# Minibinder substitutions against Drosophila janus-B

The site on Sex-regulated protein janus-B from Drosophila melanogaster posed a mixed chemical problem. Aliphatic side chains on a helical stretch lay beside aromatic and positively charged ones, mostly in loops, so a binder had to cover greasy surface while accommodating the polar groups next to it.

Target sequence: MKMFKSLRLLPHIVSPFQKCYSTDLISLVGVPRVKITKGQNRYLLVNIHTHGFTKYGRVIVRGADVDNHLAVFDSILEELEPEGICAKILGGGRILNEAENKKIKIYGTSRTFGGADHTRTRNILQAWTTYKDFKITVKQ

Starting design, a helical minibinder of 66 residues: SEAEILRTIRKLKAMIREAVRKAKANGGYELAFLNPKFLAAKDILNFLYRERGESDKFRAFMRSLQ

In silico complex, binder last:
Amino acid sequence: MKMFKSLRLLPHIVSPFQKCYSTDLISLVGVPRVKITKGQNRYLLVNIHTHGFTKYGRVIVRGADVDNHLAVFDSILEELEPEGICAKILGGGRILNEAENKKIKIYGTSRTFGGADHTRTRNILQAWTTYKDFKITVKQ
Amino acid sequence: SEAEILRTIRKLKAMIREAVRKAKANGGYELAFLNPKFLAAKDILNFLYRERGESDKFRAFMRSLQ
């Protein structure tokens, strides 16, 4: 809720271009919950939802071997815009993916986007088929 | 609209059934739980049935898959 009393706007917000929003939920099925690379990643934790239906969202993890978290954000927009999917960044950090040793370490923050809930990131990675047998640790 | 919600439910059920069919062909129903599209579709279907006060229909559907 906004923190001040809002003026009631005129009830004329009826758009003939309004899309069927429940069908749009299907588009979320095809978005992989995890995309990270081997080695060092800067990552973002992201809530995604279709533009017209905000009651249901999914949380995804996106990481890459890049110089800053803005590059990760740009990649997310490029992936999601064609699908009509909106993103809300929940924070960021780093993932060290020692794939050869089946170990992942989650730590740090993003100066641009703040710190993510790394425990949530760990749970998402642990449920992902590629990493289900990995030892995944969080450094606060 | 009601019709669109029901259409979405039908599509999600079809996706879930296909994932389960593949899982059974590859070694058993429980392999579906390693399929990320199955998990996503299941979560969305569960949400839709809960929003409609029809959680019993979700549970019955899930039982029918086994």
């Amino acid at each position: 809720m906004k923190m001040f009393k809002s003026l009631r706007l005129l009830p004329h917000i009826v758009s003939p271009f309004q899309k069927c929003y429940s069908t749009d939920l299907i588009s979320l099925v095809g978005v992989p919950r995890v995309k990270i690379t081997k080695g060092q990643n800067r990552y973002l934790l992201v809530n995604i939802h279709t533009h017209g239906f905000t009651k249901y969202g999914r949380v995804i993890v996106r990481g890459a071997d890049v110089d800053n978290h803005l590059a990760v954000f740009d990649s997310i927009l490029e992936e999601l815009e064609p699908e009509g999917i909106c993103a809300k960044i929940l924070g960021g950090g780093r993932i060290l993916n020692e794939a050869e040793n089946k170990k992942i370490k989650i730590y740090g923050t993003s100066r641009t986007f703040g710190g993510a809930d790394h425990t949530r990131t760990r749970n998402i990675l642990q449920a992902w088929t590629t990493y289900k047998d990995f030892k995944i640790t969080v450094k606060q | 609209s009601e019709a669109e919600i029901l259409r979405t439910i039908r599509k999600l059920k079809a996706m879930i059934r296909e994932a389960v069919r593949k899982a059974k062909a590859n070694g058993g129903y429980e392999l579906a739980f390693l399929n990320p599209k199955f998990l996503a579709a299941k979560d969305i279907l569960n949400f839709l049935y809960r929003e409609r006060g029809e959680s019993d229909k979700f549970r019955a559907f899930m039982r029918s898959l086994q």

All structures and effects on binding described here were computed by a predictive model, and none was measured in the laboratory. Each step applied substitutions to the baseline, the best design up to that point.

Step 1. P36S scored far below the starting design. Binder Pro36, in helix 3, had rested against target Trp128, whereas the serine variant could not be placed reliably on the target. Proline offers an aromatic ring a compact nonpolar partner and also restrains the backbone, and either property may have mattered in this sequence context. The starting design remained the baseline.

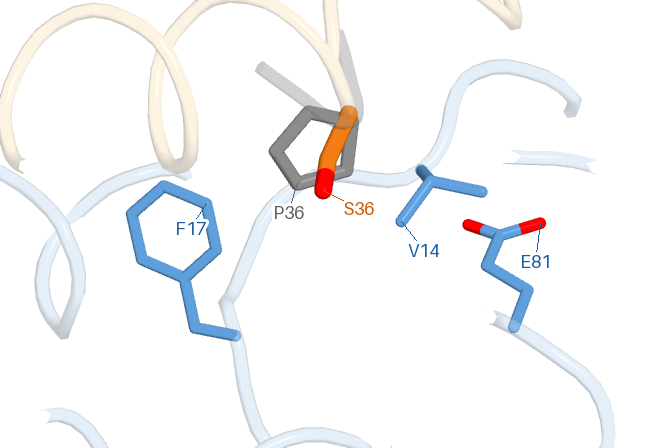
Close-up of P36S with target Val14, Phe17 and Glu81, showing the old side chain in gray, the new one in orange and target residues in blue. Here and below, any dashes link polar atoms that lie close in one sampled model; the description keeps to bonds found in a majority of the models.

Step 2. E4I+T8H+A40F was predicted to impair binding severely. In binder helix 1, Glu4 had grazed target Ser22, while Thr8 had hydrogen-bonded to the Ser22 backbone and leaned on target Ile26. Binder Ala40, in helix 3, had met target Val29. The variant had no dependable binding arrangement. Bulky rings at positions 8 and 40 may have crowded the interface, although their effects were not separated. The set was dropped.

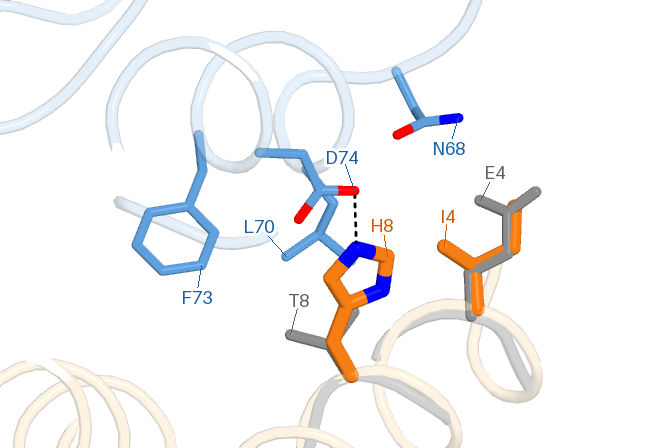
Close-up of T8H+E4I with target Asn68, Leu70, Phe73 and Asp74.

Step 3. N35D+P36S+K37Q came out far ahead in the prediction and became the baseline. Binder loop residue 35 had no lasting target contact before or after, Ser36 lay against target Trp128 as proline had, and Gln37 kept the contact that lysine had made with target Val29. These contacts did not explain the gain. Since P36S alone had fared badly, the benefit evidently depended on one or both of its companions. Adding an acid and removing a base may have suited a site bearing target Arg33 and Arg58.

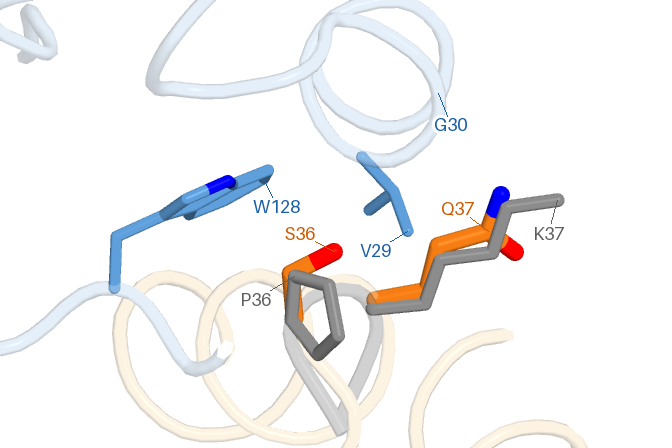
Close-up of K37Q+P36S with target Val29, Gly30 and Trp128.

Step 4. K11V+S36V+A40Y was expected to be a much weaker binder than the new baseline. Binder Lys11 had touched target Ile26, Ser36 had touched target Trp128, and Ala40 had nestled against target Val29 and Arg58. No credible complex emerged after the substitutions. As in step 2, an aromatic ring at position 40 may have been too large, but either valine could also have contributed. None was kept.

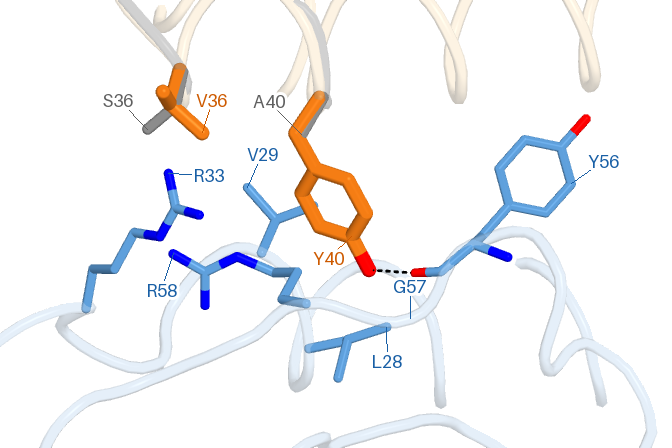
Close-up of A40Y+S36V with target residues including Val29, Arg33, Tyr56 and Arg58.

Step 5. S1L scored far below the baseline and was discarded. The binder's terminal serine had lacked a regular partner, and leucine reached target Cys20. Binder Glu4 also gained contact with Cys20 and a hydrogen bond to target Thr23, while binder Ile5 met target Tyr21. However, binder Leu12 lost target Ile26, and binder Asp43 lost its salt bridge to target Arg58. The added contacts at the edge apparently came at the expense of more valuable central ones.

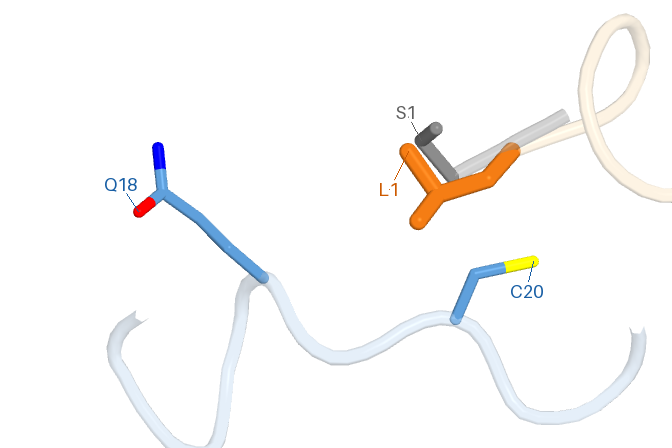
Close-up of S1L with target Gln18 and Cys20.

Step 6. With A40V, the design came out far behind in the prediction. The methyl group of binder Ala40 had fitted against target Val29 and Arg58, and with valine the binder's placement became uncertain. This single substitution suggested that even a modestly larger, branched side chain did not fit, consistent with the phenylalanine and tyrosine variants. Valine's lower preference for helices may have added to the cost. Alanine stayed.

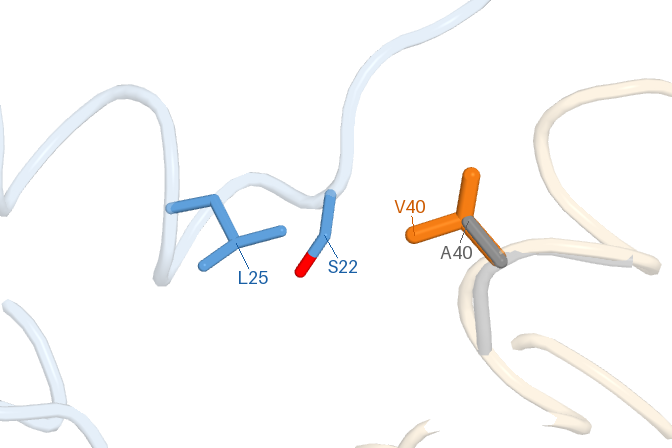
Close-up of A40V with target Ser22 and Leu25.

Step 7. T8Q+L34E+N46R scored about level with the baseline, which was retained. Binder Gln8 kept threonine's contact with target Ile26, reached target Asp24 and hydrogen-bonded to the backbone of target Leu25. Asp24 also gained a salt bridge with binder Arg7 but came near the like charge of binder Glu4. In binder helix 2, Glu34 only brushed target Thr129 and Lys132, whereas the Leu34 backbone had hydrogen-bonded to Thr129. Binder position 46 remained unengaged, Glu51 gained packing against target Lys55, and Ala40 lost target Val29. The gains and losses may have cancelled.

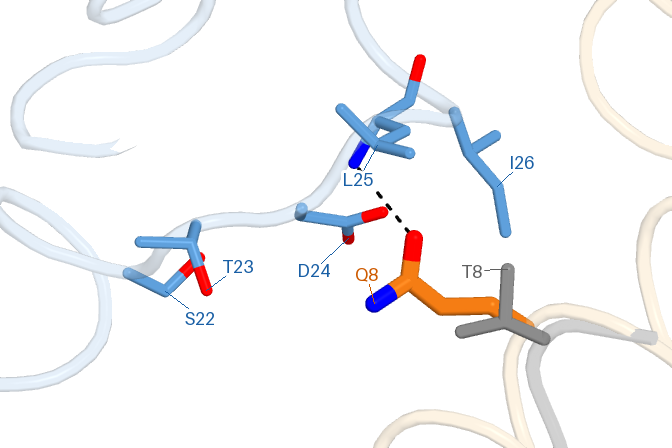
Close-up of T8Q with target Ser22, Thr23, Asp24, Leu25 and Ile26.

Step 8. S36D was predicted to improve binding slightly and was carried forward. Binder Asp36 lay against target Trp128 just as serine had, and elsewhere binder Glu4 gained a hydrogen bond to target Thr23. A carboxylate near target Arg33 could have been electrostatically favorable, although no new salt bridge appeared. Aspartate also tends to stabilize the start of a helix, offering another possible reason for the small gain.

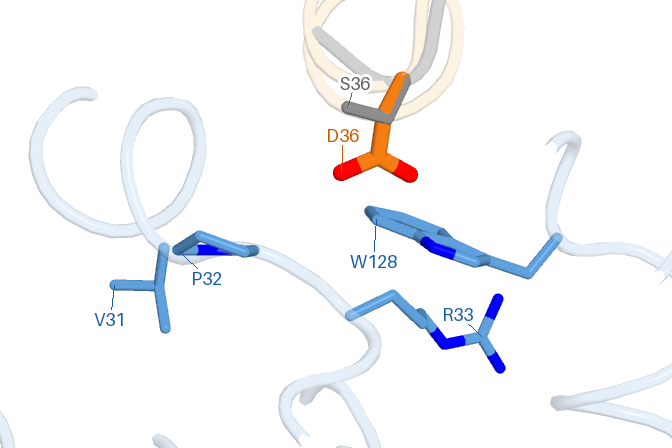
Close-up of S36D with target Val31, Pro32, Arg33 and Trp128.

Step 9. L31N+L34E+D36S was expected to give a weaker binder and was not adopted. Binder position 31 made no persistent contact with either side chain, and Glu34 gave up the backbone hydrogen bond from Leu34 to target Thr129. Binder Ser36 kept target Trp128 and added a hydrogen bond to the backbone of target Arg33. Binder Glu4 exchanged target Thr23 for Lys19 and Ser22, Ile5 met target Tyr21, and Ala40 lost target Val29. Reversing step 8 and losing the Thr129 bond may both have counted, though L34E had been tolerated among the substitutions of step 7.

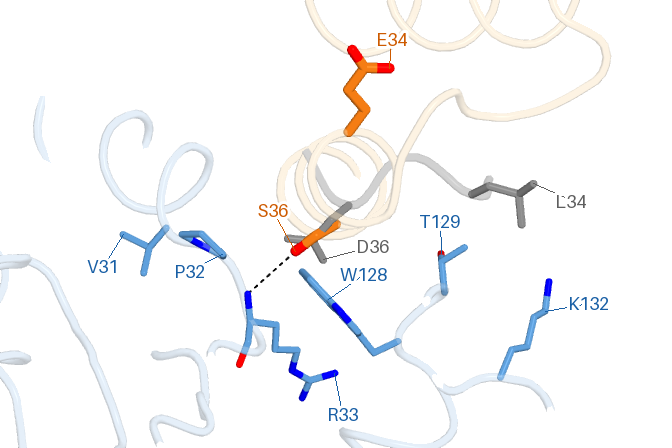
Close-up of D36S+L34E with target residues including Arg33, Trp128, Thr129 and Lys132.

Step 10. The prediction put A41V+D43W+I44Y far behind, leaving the baseline unchanged. In binder helix 3, Ala41 had only skimmed target Val29, but Asp43 had packed against and hydrogen-bonded to target Tyr56 while pairing with target Arg58. Binder Ile44 had covered target Leu25 and Tyr56. The variant found no well-defined position. Losing the carboxylate and forcing large rings onto this face were plausible causes, neither tested alone.

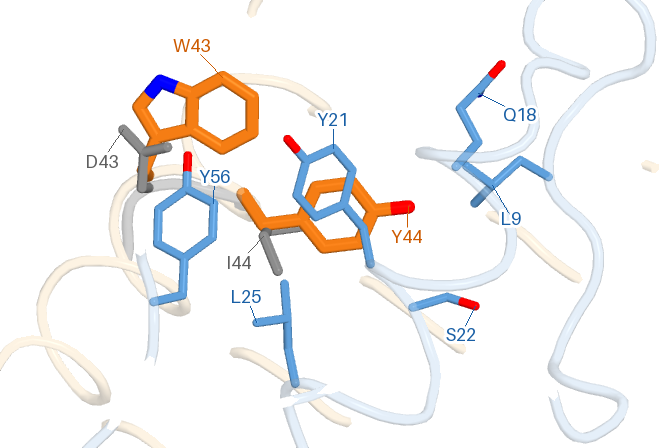
Close-up of I44Y+D43W with target residues including Tyr21, Ser22, Leu25 and Tyr56.

Step 11. M15K+L34Y+Q37W was predicted to impair binding greatly and was set aside. Binder Met15, in helix 1, had spanned target Ile26 and Val29, but lysine kept only Ile26. Binder Tyr34 lost the bond to target Thr129, while Trp37 still met target Val29. The binder shifted: its Asp36 formed salt bridges with target Arg33 and Arg58, and its Thr8 traded packing on Ile26 for a hydrogen bond to target Asp24. Binder Glu4 and Ala40 lost target Thr23 and Val29, respectively. The new charge pairs apparently could not offset poorer coverage of the nonpolar patch.

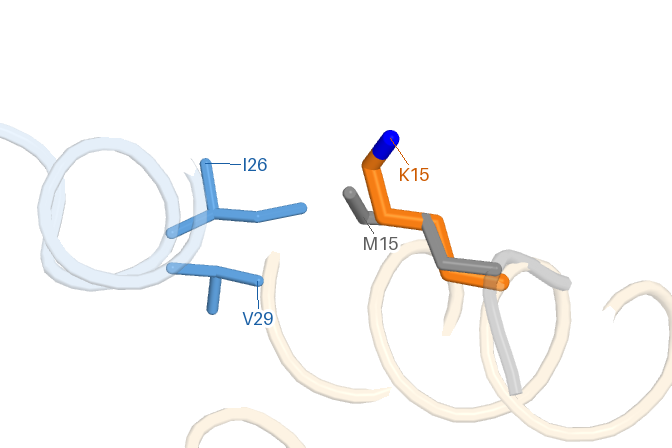
Close-up of M15K with target Ile26 and Val29.

Step 12. D36V scored far below the baseline, so aspartate was kept. Binder Asp36 had rested on target Trp128, and the valine variant yielded no trustworthy arrangement. Hydrophobicity alone was evidently insufficient beside this tryptophan. Uncharged serine had been only slightly behind aspartate, so valine's branched shape or backbone preferences seemed a likelier cause than the lost charge alone.

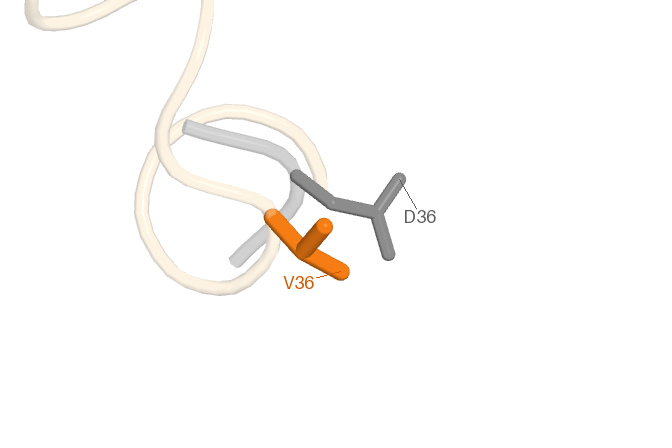
Close-up of D36V in binder helix 3.

Step 13. E4D+I5V+K42A was expected to bind much more weakly and was rejected. The backbones of binder Glu4 and Ile5 had hydrogen-bonded to target Ser22, and Glu4 also to target Thr23, while binder Lys42 had no consistent partner. The variant could not be positioned with confidence. A shorter acid and less helix-friendly residues may have disturbed the start of helix 1, but the responsible substitution remained unknown.

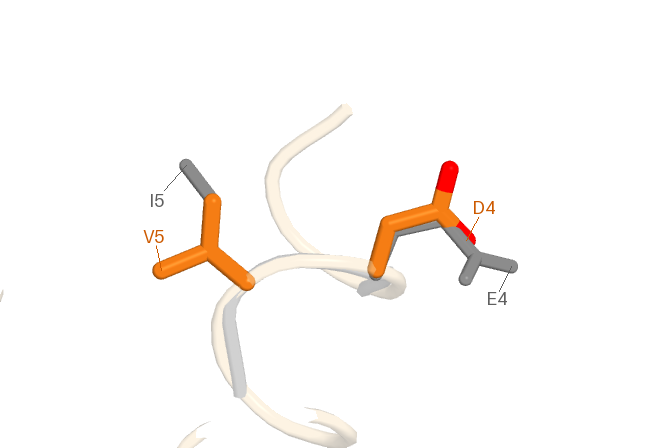
Close-up of E4D+I5V in binder helix 1.

Step 14. E2D+I5T+R63A came out slightly ahead in the prediction and became the baseline. Binder positions 2, in helix 1, and 63, in helix 4, had no sustained target contact before or after. Binder Thr5 only grazed target Ser22, to which the Ile5 backbone had hydrogen-bonded. The contacts did not account for the improvement, though removing a positive charge may have helped against a basic site.

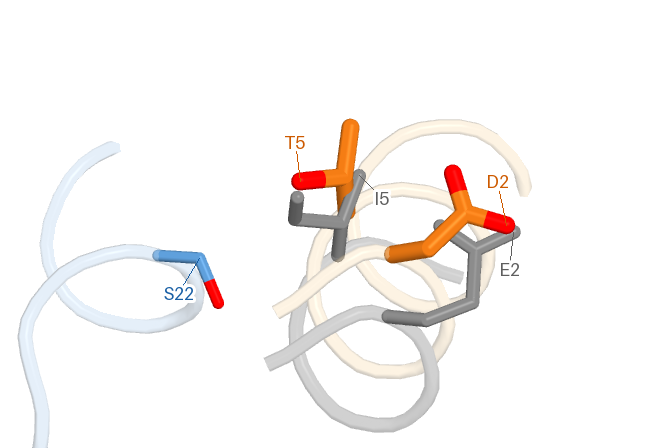
Close-up of I5T+E2D with target Ser22.

The design from step 14 was the best overall, carrying E2D+I5T+N35D+P36D+K37Q+R63A relative to the start. It scored far above the starting design, and its interface was predicted with confidence.

Final sequence: SDAETLRTIRKLKAMIREAVRKAKANGGYELAFLDDQFLAAKDILNFLYRERGESDKFRAFMASLQ

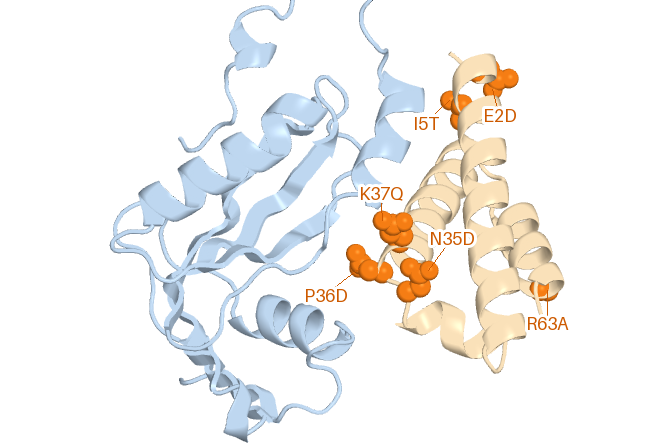
The whole final complex, with the target in pale blue, the binder in pale orange and side chains that differ from the start as orange spheres.

The predictions favored a binder that covered target Leu25, Ile26 and Val29 with mostly nonpolar side chains. Binder Thr8, Leu12 and Met15 did this from helix 1, with Thr8 also bonding to the backbone of target Ser22, and Gln37, Ala40, Ile44 and Leu48 did so from helix 3. Binder Phe47 supplied an aromatic partner for target Phe53, Lys55 and Tyr56. Acids complemented the basic residues, with binder Asp43 engaging target Arg58 and Tyr56, and binder Glu51 pairing with Lys55. Several of these positions were never varied, so their preferences were inferred from contacts alone.

Near target Trp128, the favored arrangement was binder Asp35, Asp36 and Gln37, with Asp36 bonding to the backbone of target Arg33 in the final model and the binder's Leu34 backbone holding target Thr129. The predictions argued against valine at position 36, side chains larger than alanine at 40 and leucine at 1. Less directly, they disfavored bulky aromatics at 43 and 44, and new peripheral contacts or salt bridges gained at the cost of central packing.